Client: My target is the terminase gpP N-terminus-related DNA-binding protein from Corynebacterium belfantii.

Target sequence: MTRYPFEVKLRAVELFNAGWRPADIAVECELRSKMSVYSWAQRHREEGKWGLMSKRERKEHTRMPTRAAFEKSLTDDPAELKKQIAQLLVDKAVLEKELELVKKRRQRHPGSAQQ

Starting nanobody, numbered sequentially: QVQLQESGGGLEQPGGSLRLSCATSGVTFNIEYIGWYRQAPGKQRELVATFASSGRTNYADFVEGRFTISRDNAKNTVYLQMNGLRPEDTAVYYCHAYLFARVLREGYHYWGQGTQVTVSS

This is the structural model for those sequences.
Amino acid sequence: MTRYPFEVKLRAVELFNAGWRPADIAVECELRSKMSVYSWAQRHREEGKWGLMSKRERKEHTRMPTRAAFEKSLTDDPAELKKQIAQLLVDKAVLEKELELVKKRRQRHPGSAQQ
Amino acid sequence: QVQLQESGGGLEQPGGSLRLSCATSGVTFNIEYIGWYRQAPGKQRELVATFASSGRTNYADFVEGRFTISRDNAKNTVYLQMNGLRPEDTAVYYCHAYLFARVLREGYHYWGQGTQVTVSS
């Protein structure tokens, strides 16, 4: 049986929440059945992203590489480095957005933001 | 952070044309899907067209070949060419982007503020 990686399951759920029809999601994500979208959406509601991960994916998600392991994983290949840089920029933009939301919450709760 | 700014909406007659623009800024390298949604008063938001990073386009059935989504990477802009406009196309049109943050393993949605399209009856 075909198993889908976490990223594919999450993409399907997030498109569903954005208003895509499950049949269109099945075509876009190359799913055998649109019914998987409903099942994954339910698991995501109940367990968050962890409900979409396999045991191996959960284990890998919580592991931090050592500095030595990270440095060993770097390549001299410019194309691969560009890919890694692009991914880091996406992650940075996400963190900046979350920081902005934290700052807005402090503005809405004056007692927690007293100087 | 990704910011989306729509423009190009307006008032048209039935059968007329408009081109909507969505200027993207910030970190746009790994947008997996960018596209257009619309919402008419009293109705739910609905998909109009998407452009995947793979180059695949997807259109809602009601588009019926009248709209074309395209991307100009040099300008970081996505367009919706709307031809054969009908009164039922009247809605606020939103640009939408989806990204997956691989380190955080989270999916993120970004929405523009919307641009009004009105087609007279």
């Amino acid at each position: 049986m075909t198993r889908y990686p976490f990223e594919v399951k999450l993409r399907a759920v997030e498109l569903f929440n954005a208003g895509w029809r499950p049949a269109d999601i099945a075509v876009e994500c190359e799913l055998r059945s649109k019914m998987s979208v409903y099942s994954w959406a339910q698991r995501h509601r109940e367990e968050g992203k962890w409900g979409l991960m396999s045991k191996r994916e959960r284990k890998e998600h919580t592991r931090m590489p050592t500095r030595a392991a990270f440095e060993k994983s770097l390549t001299d290949d410019p194309a691969e480095l560009k890919k890694q840089i692009a991914q880091l920029l996406v992650d940075k933009a996400v963190l900046e957005k979350e920081l902005e939301l934290v700052k807005k919450r402090r503005q809405r709760h004056p007692g927690s933001a007293q100087q | 952070q990704v910011q989306l700014q729509e423009s190009g909406g307006g008032l048209e007659q039935p059968g007329g044309s408009l081109r909507l623009s969505c200027a993207t800024s910030g970190v746009t390298f790994n947008i997996e899907y960018i596209g257009w949604y619309r919402q008419a008063p009293g109705k739910q938001r609905e998909l109009v067209a998407t452009f995947a990073s793979s180059g695949r386009t997807n259109y809602a059935d009601f588009v019926e070949g009248r709209f074309t989504i395209s991307r100009d990477n040099a300008k970081n802009t996505v367009y919706l060419q709307m031809n054969g406009l009908r009164p039922e196309d009247t809605a606020v049109y939103y640009c939408h982007a989806y990204l997956f943050a691989r380190v955080l393993r989270e999916g993120y949605h970004y929405w523009g503020q919307g641009t009004q399209v009105t087609v007279s009856s």

Consultant: All structures and binding effects here are computed, not measured.

Client: Is complex formation favoured or disfavoured by A101S?

Consultant: Neither; predicted formation is unaffected. The binder's Ala101, in CDR3, only grazes target Gln87, Val90 and Asp91. Serine hydrogen-bonds to Asp91 for no net gain, so alanine stays.

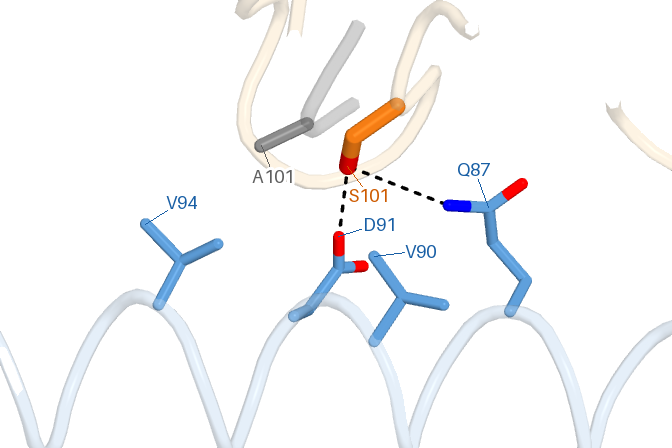
A101S near Gln87, Val90 and Asp91, with the old side chain gray, the new orange and target residues blue. In every panel, a dashed line is a polar contact in that particular model; some don't hold up in repeat predictions, and the text doesn't count them.

Client: Verdict on N30S with R105Q?

Consultant: Neutral, as predicted. In CDR1, serine touches target Val90 as asparagine does. In CDR3, glutamine keeps arginine's contacts with target Phe6 and His61 but loses Met53. Neither swap is kept.

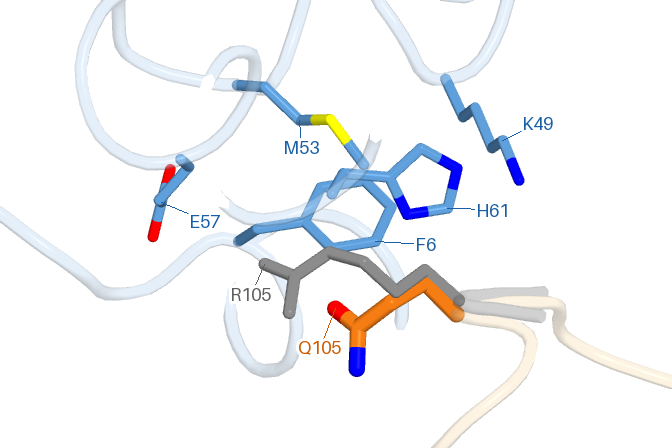
R105Q near Phe6, Met53 and His61.

Client: True or false: R105L, E106T and H109F would boost affinity.

Consultant: False; predicted affinity goes down. No reliable pose emerges, but these CDR3 swaps remove Glu106's salt bridge to target Lys49 and His109's hydrogen bonding to target Glu14, which may explain it.

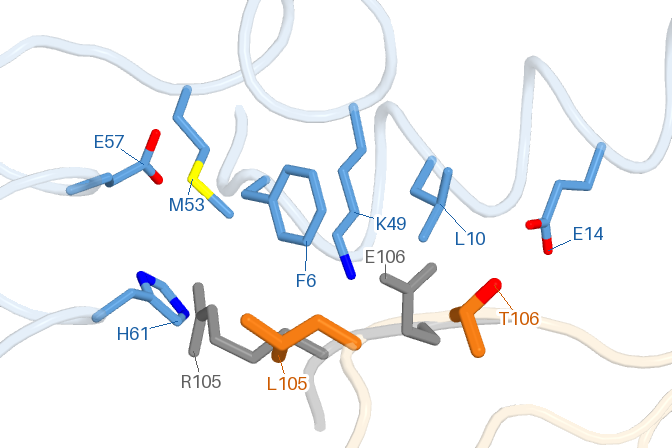
R105L and E106T near Phe6, Lys49 and His61.

Client: Is R56Y with A101Y likely to strengthen binding?

Consultant: No, it probably weakens it. In CDR2, Tyr56 lies against target Val27 and Glu28 but gives up arginine's salt bridge to Glu28. Tyr101 meets target Val90 and Val94, while binder Leu104 loses its backbone bond to Lys49. The added bulk apparently fails to compensate.

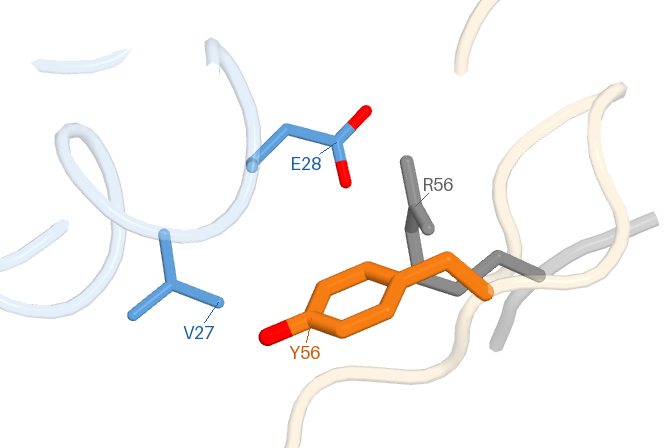
R56Y beside target Val27 and Glu28.

Client: Describe the change in predicted affinity from R56V, L104Y and Y108F.

Consultant: Predicted affinity falls, and the pose is uncertain. Valine cannot bridge to target Glu28, phenylalanine lacks the hydroxyl that bonds to target Glu98, and Tyr104 may crowd leucine's place against target Val94 and Leu95.

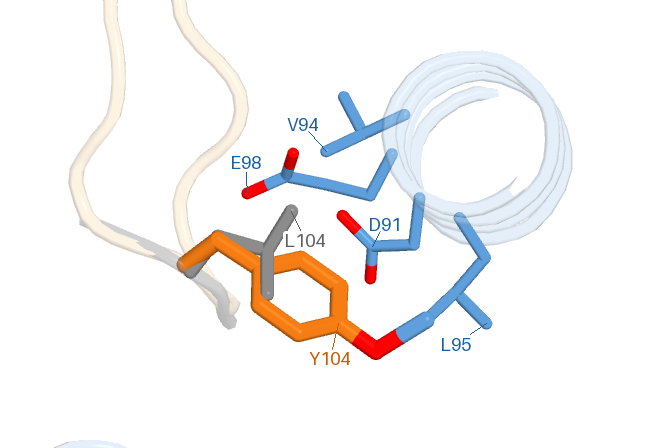
L104Y near Val94, Leu95 and Glu98.

Client: Can you tell me whether Y33K with L104R damages the interface?

Consultant: Yes, binding likely suffers badly, with no trustworthy pose. Tyr33, in CDR1, rests against target Arg11, Leu15, Trp20 and Glu28, and Leu104 against hydrophobic side chains. Positive charge plausibly suits one or both sites poorly.

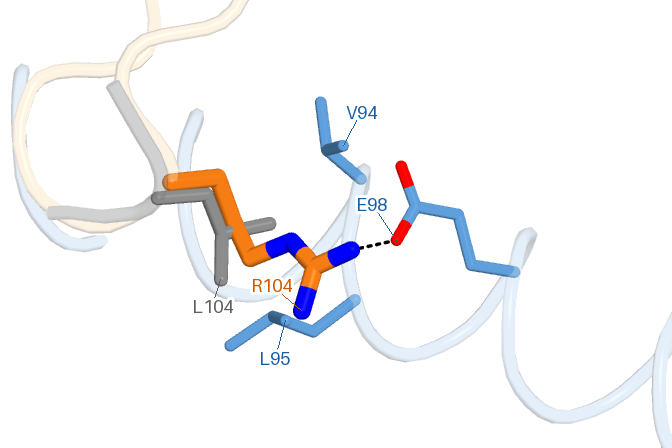
L104R near Val94, Leu95 and Glu98.

Client: Is complex formation favoured by R102V, L104A and R105Q?

Consultant: Disfavoured, in the prediction, which settles on no clear pose. R105Q was tolerated earlier, so suspicion falls on shortening Arg102, which touches target Gln87, or Leu104, which covers target Val94 and Leu95.

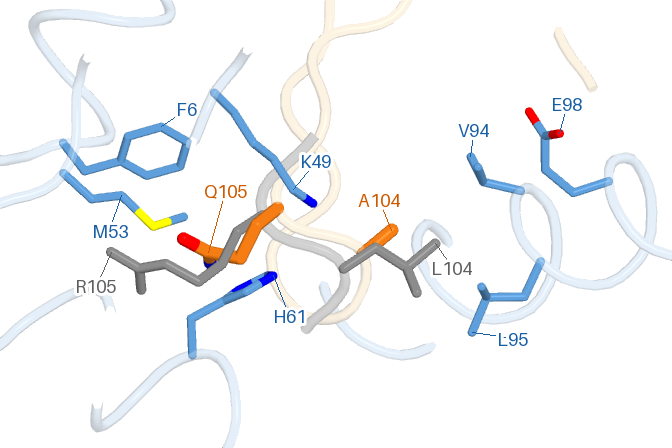
R105Q and L104A near Phe6, His61, Val94 and Leu95.

Client: Verdict on Y33F?

Consultant: Beneficial, by prediction, and it becomes the best design so far. Without its hydroxyl, the ring gives up its bond to target Glu28 and settles against Glu14 and Leu15. Binder Ser54 now hydrogen-bonds to Glu28, Thr50 to Trp20, and Glu32 to Arg11 through a backbone bond. The shifted ring may let its neighbours fit better.

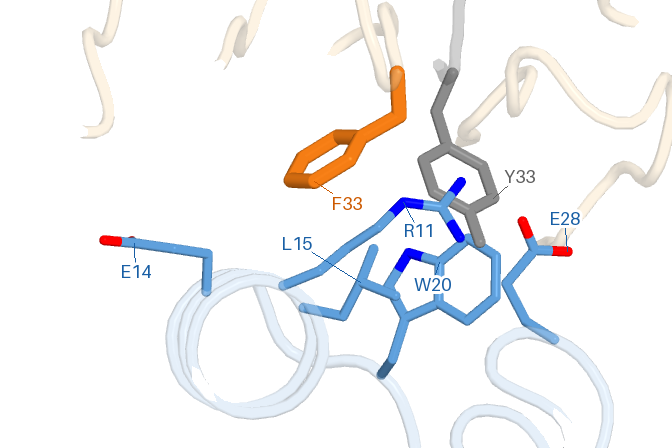
Y33F among Arg11, Glu14, Leu15, Trp20 and Glu28.

Client: True or false: V27W with A52E would boost affinity.

Consultant: False; predicted affinity drops sharply, leaving no dependable pose. Tryptophan may be too large where the binder's Val27, in CDR1, meets target Val90 and Ala93. Glutamate at CDR2 position 52 might also be repelled by target Glu28.

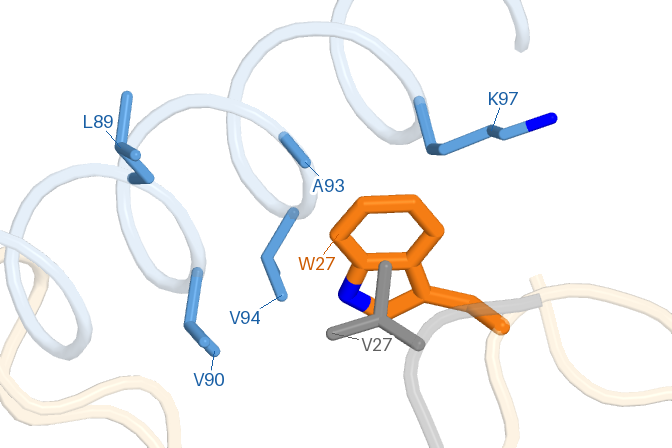
V27W near Leu89, Val90 and Ala93.

Client: Are V27T, N58S and L104V likely to strengthen binding?

Consultant: No, they probably weaken it greatly. Thr27 still touches target Val90, but Ser58, in CDR2, loses asparagine's hydrogen bond to target Asp24, and Val104 no longer reaches target Val94 and Leu95. Either shortening could be costly.

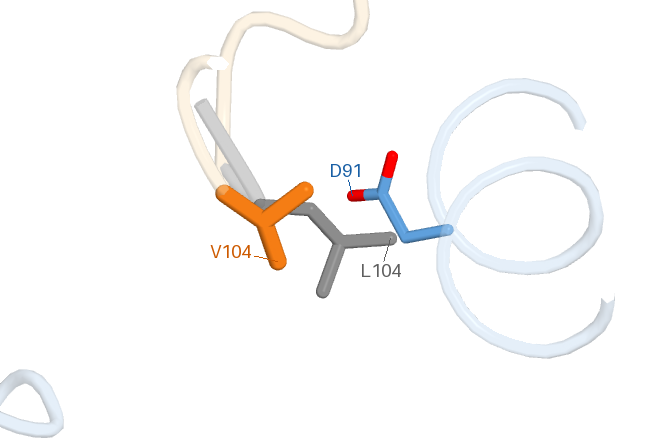
L104V near Asp91, with the old binder overlaid on the new pose.

Client: How does predicted affinity change with N30H and T50Y?

Consultant: It falls. His30 keeps target Val90 but loses asparagine's bond to the Ala86 backbone. Tyr50, in CDR2, touches target Trp20 and Glu28 without threonine's hydrogen bond to Trp20. Binder Phe33 also leaves Glu14, perhaps displaced by the new ring.

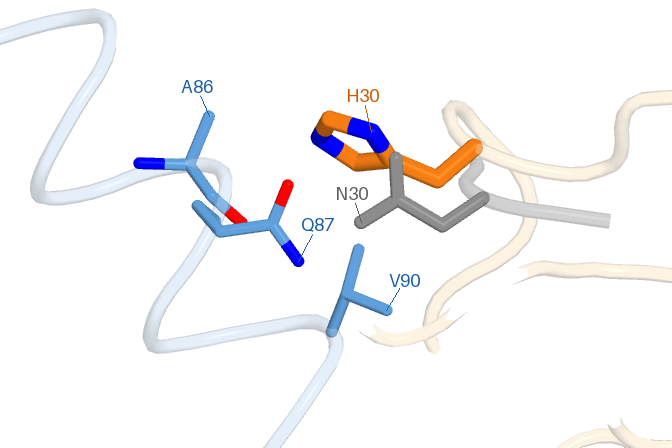
N30H near Ala86, Gln87 and Val90.

Client: Does A101S damage the interface now that Phe33 is present?

Consultant: No, binding likely holds. Serine trades alanine's contact with target Val94 for a hydrogen bond to Asp91, while binder Arg102 and Val103 lose their backbone bonds to that aspartate. The exchange seems even, and alanine stays.

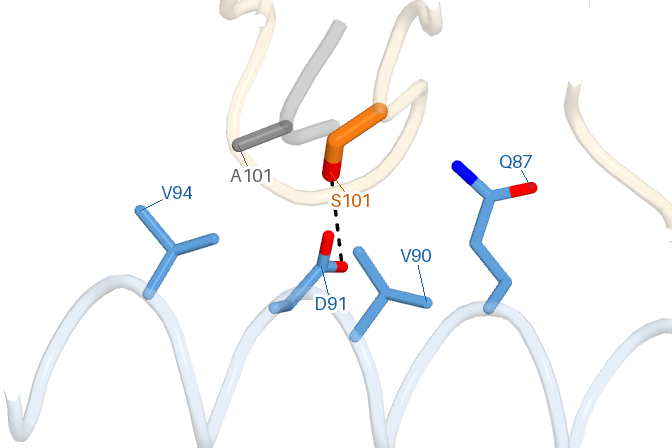
A101S near Asp91 and Val94.

Client: Is complex formation favoured or disfavoured by V27M?

Consultant: Neither, by prediction. Methionine touches target Leu89 and Val90 instead of Val90 and Ala93, exchanging one hydrophobic contact for another. Valine stays.

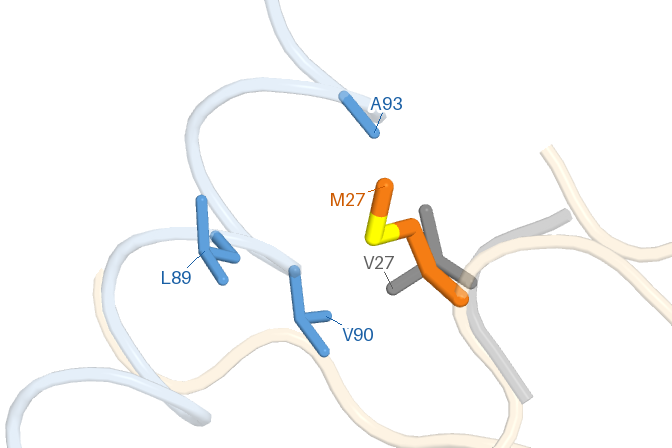
V27M near Leu89, Val90 and Ala93.

Client: Verdict on R105G with H109F?

Consultant: Strongly detrimental, as modelled, with the pose unresolved. Glycine leaves no side chain for target Phe6 and His61 and may loosen CDR3, while phenylalanine cannot replace histidine's hydrogen bond to target Glu14.

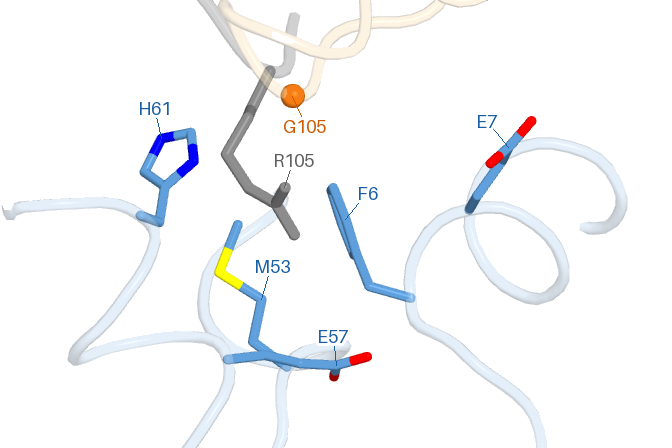
R105G near Phe6, Met53 and His61.

Client: True or false: Y98N would boost affinity.

Consultant: False; predicted affinity stays level. The CDR3 tyrosine leans on target Glu14, whereas asparagine hydrogen-bonds to it. Either seems to serve, and tyrosine stays.

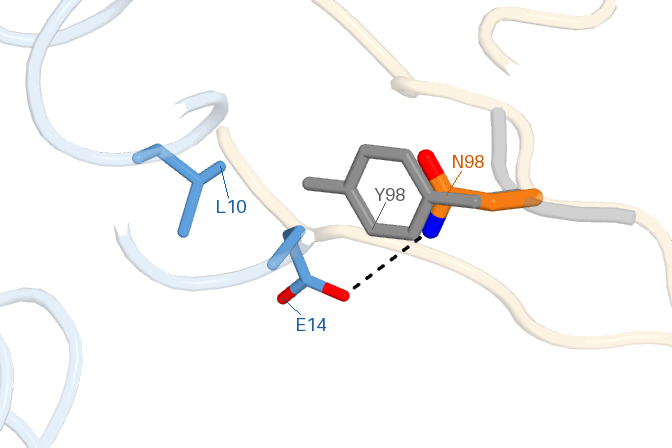
Y98N near Leu10 and Glu14.

Client: Is S53D with R105Y likely to strengthen binding?

Consultant: Yes, likely, and this variant becomes the best design so far. In CDR2, serine only brushes target Arg11, but aspartate forms a salt bridge with it, despite the like charge of target Glu28 nearby. Tyr105 keeps target Phe6 and His61 and adds Met53. Either swap could be responsible.

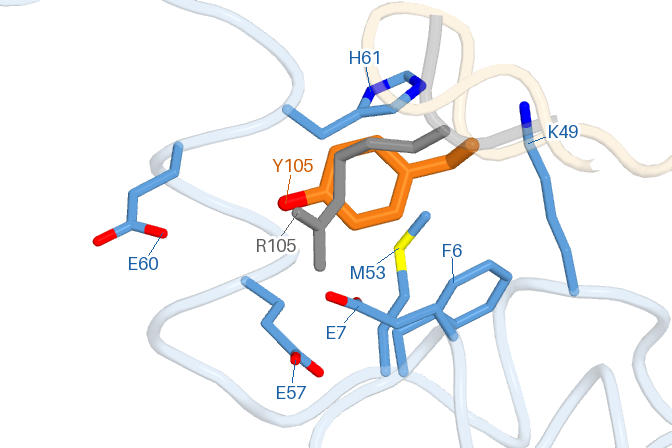
R105Y near Phe6, Met53 and His61.

Client: Describe the change in predicted affinity from F29G, F100Y and Y105R.

Consultant: Predicted affinity rises, and all three carry forward. In CDR3, Tyr100 keeps phenylalanine's contacts with target Phe6, Glu7 and Leu10 and adds a hydrogen bond to Glu7, though a backbone bond to Gln87 goes. The restored Arg105 retains tyrosine's contacts and forms a salt bridge with Glu7. In CDR1, Gly29 gives up target Leu89, and neighbouring Asn30 loses its contacts. Engaging Glu7 may outweigh those losses.

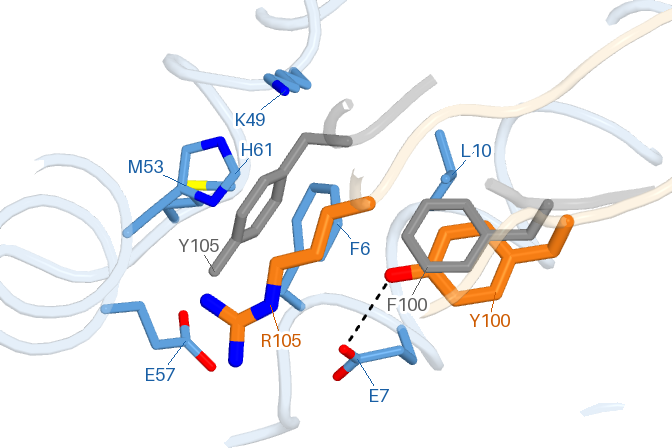
Y105R and F100Y near Phe6, Glu7, Leu10 and His61.

Client: Can you tell me whether F33I, Y100K and Y108K damage the interface?

Consultant: Yes, binding likely suffers badly, and the pose shifts. Ile33 keeps target Glu14 and Leu15 but loses Ala18. Lys100 abandons target Phe6 and Leu10 and hardly reaches Glu7. Lys108 leaves target Val94 and Glu98 for a salt bridge with Asp91, apparently poor compensation for the lost aromatic surface.

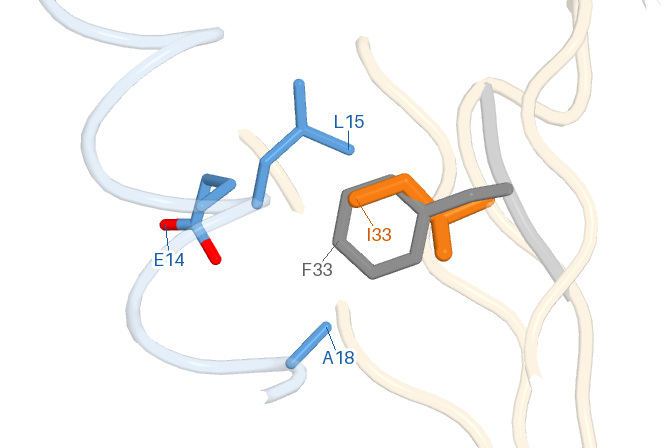
F33I near Glu14, Leu15 and Ala18, with the old binder overlaid on the new pose.

Client: Which design is best overall?

Consultant: The one carrying F29G, Y33F, S53D and F100Y. It is predicted to bind far better than the start, with moderate confidence in its interface.

Final sequence: QVQLQESGGGLEQPGGSLRLSCATSGVTGNIEFIGWYRQAPGKQRELVATFADSGRTNYADFVEGRFTISRDNAKNTVYLQMNGLRPEDTAVYYCHAYLYARVLREGYHYWGQGTQVTVSS

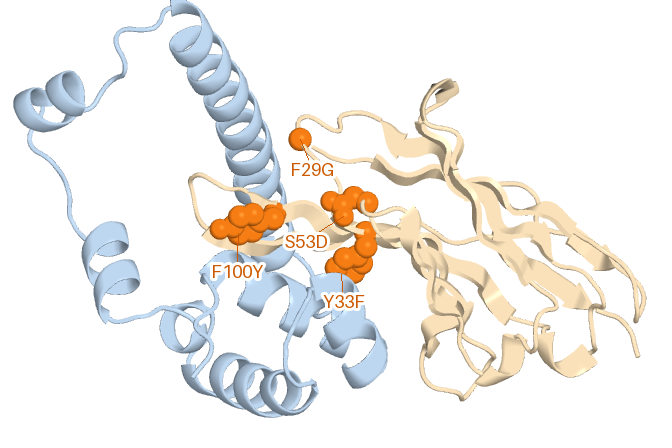
The final complex, target pale blue and binder pale orange, with side chains that differ from the start as orange spheres.

Client: What does this target want from a binder?

Consultant: The predictions favour aromatic rings against its first helix, with polar partners around them. Binder position 33 prefers phenylalanine to tyrosine, lying against target Glu14, Leu15 and Ala18; that is the only gain traced to a single swap. Tyr100 covers target Phe6 and Leu10 and bonds to Glu7, while position 105 accommodates arginine, tyrosine or glutamine against target Phe6 and His61.

The favoured design pairs binder Glu32 and Asp53 with target Arg11, Arg56 with Glu28, and Glu106 with Lys49. It also keeps hydrogen bonds from binder Thr50 to target Trp20, Asn58 to Asp24 and His109 to Glu14, and sets Leu104 and Tyr108 against the target helix bearing Val94 and Leu95.

The predictions argue against replacing Leu104, putting lysine in place of the rings at 33, 100 or 108, or removing those polar partners, though such swaps came in groups and individual blame is uncertain. Modest swaps at binder positions 27, 98 and 101 are predicted to change little, even when they add a hydrogen bond.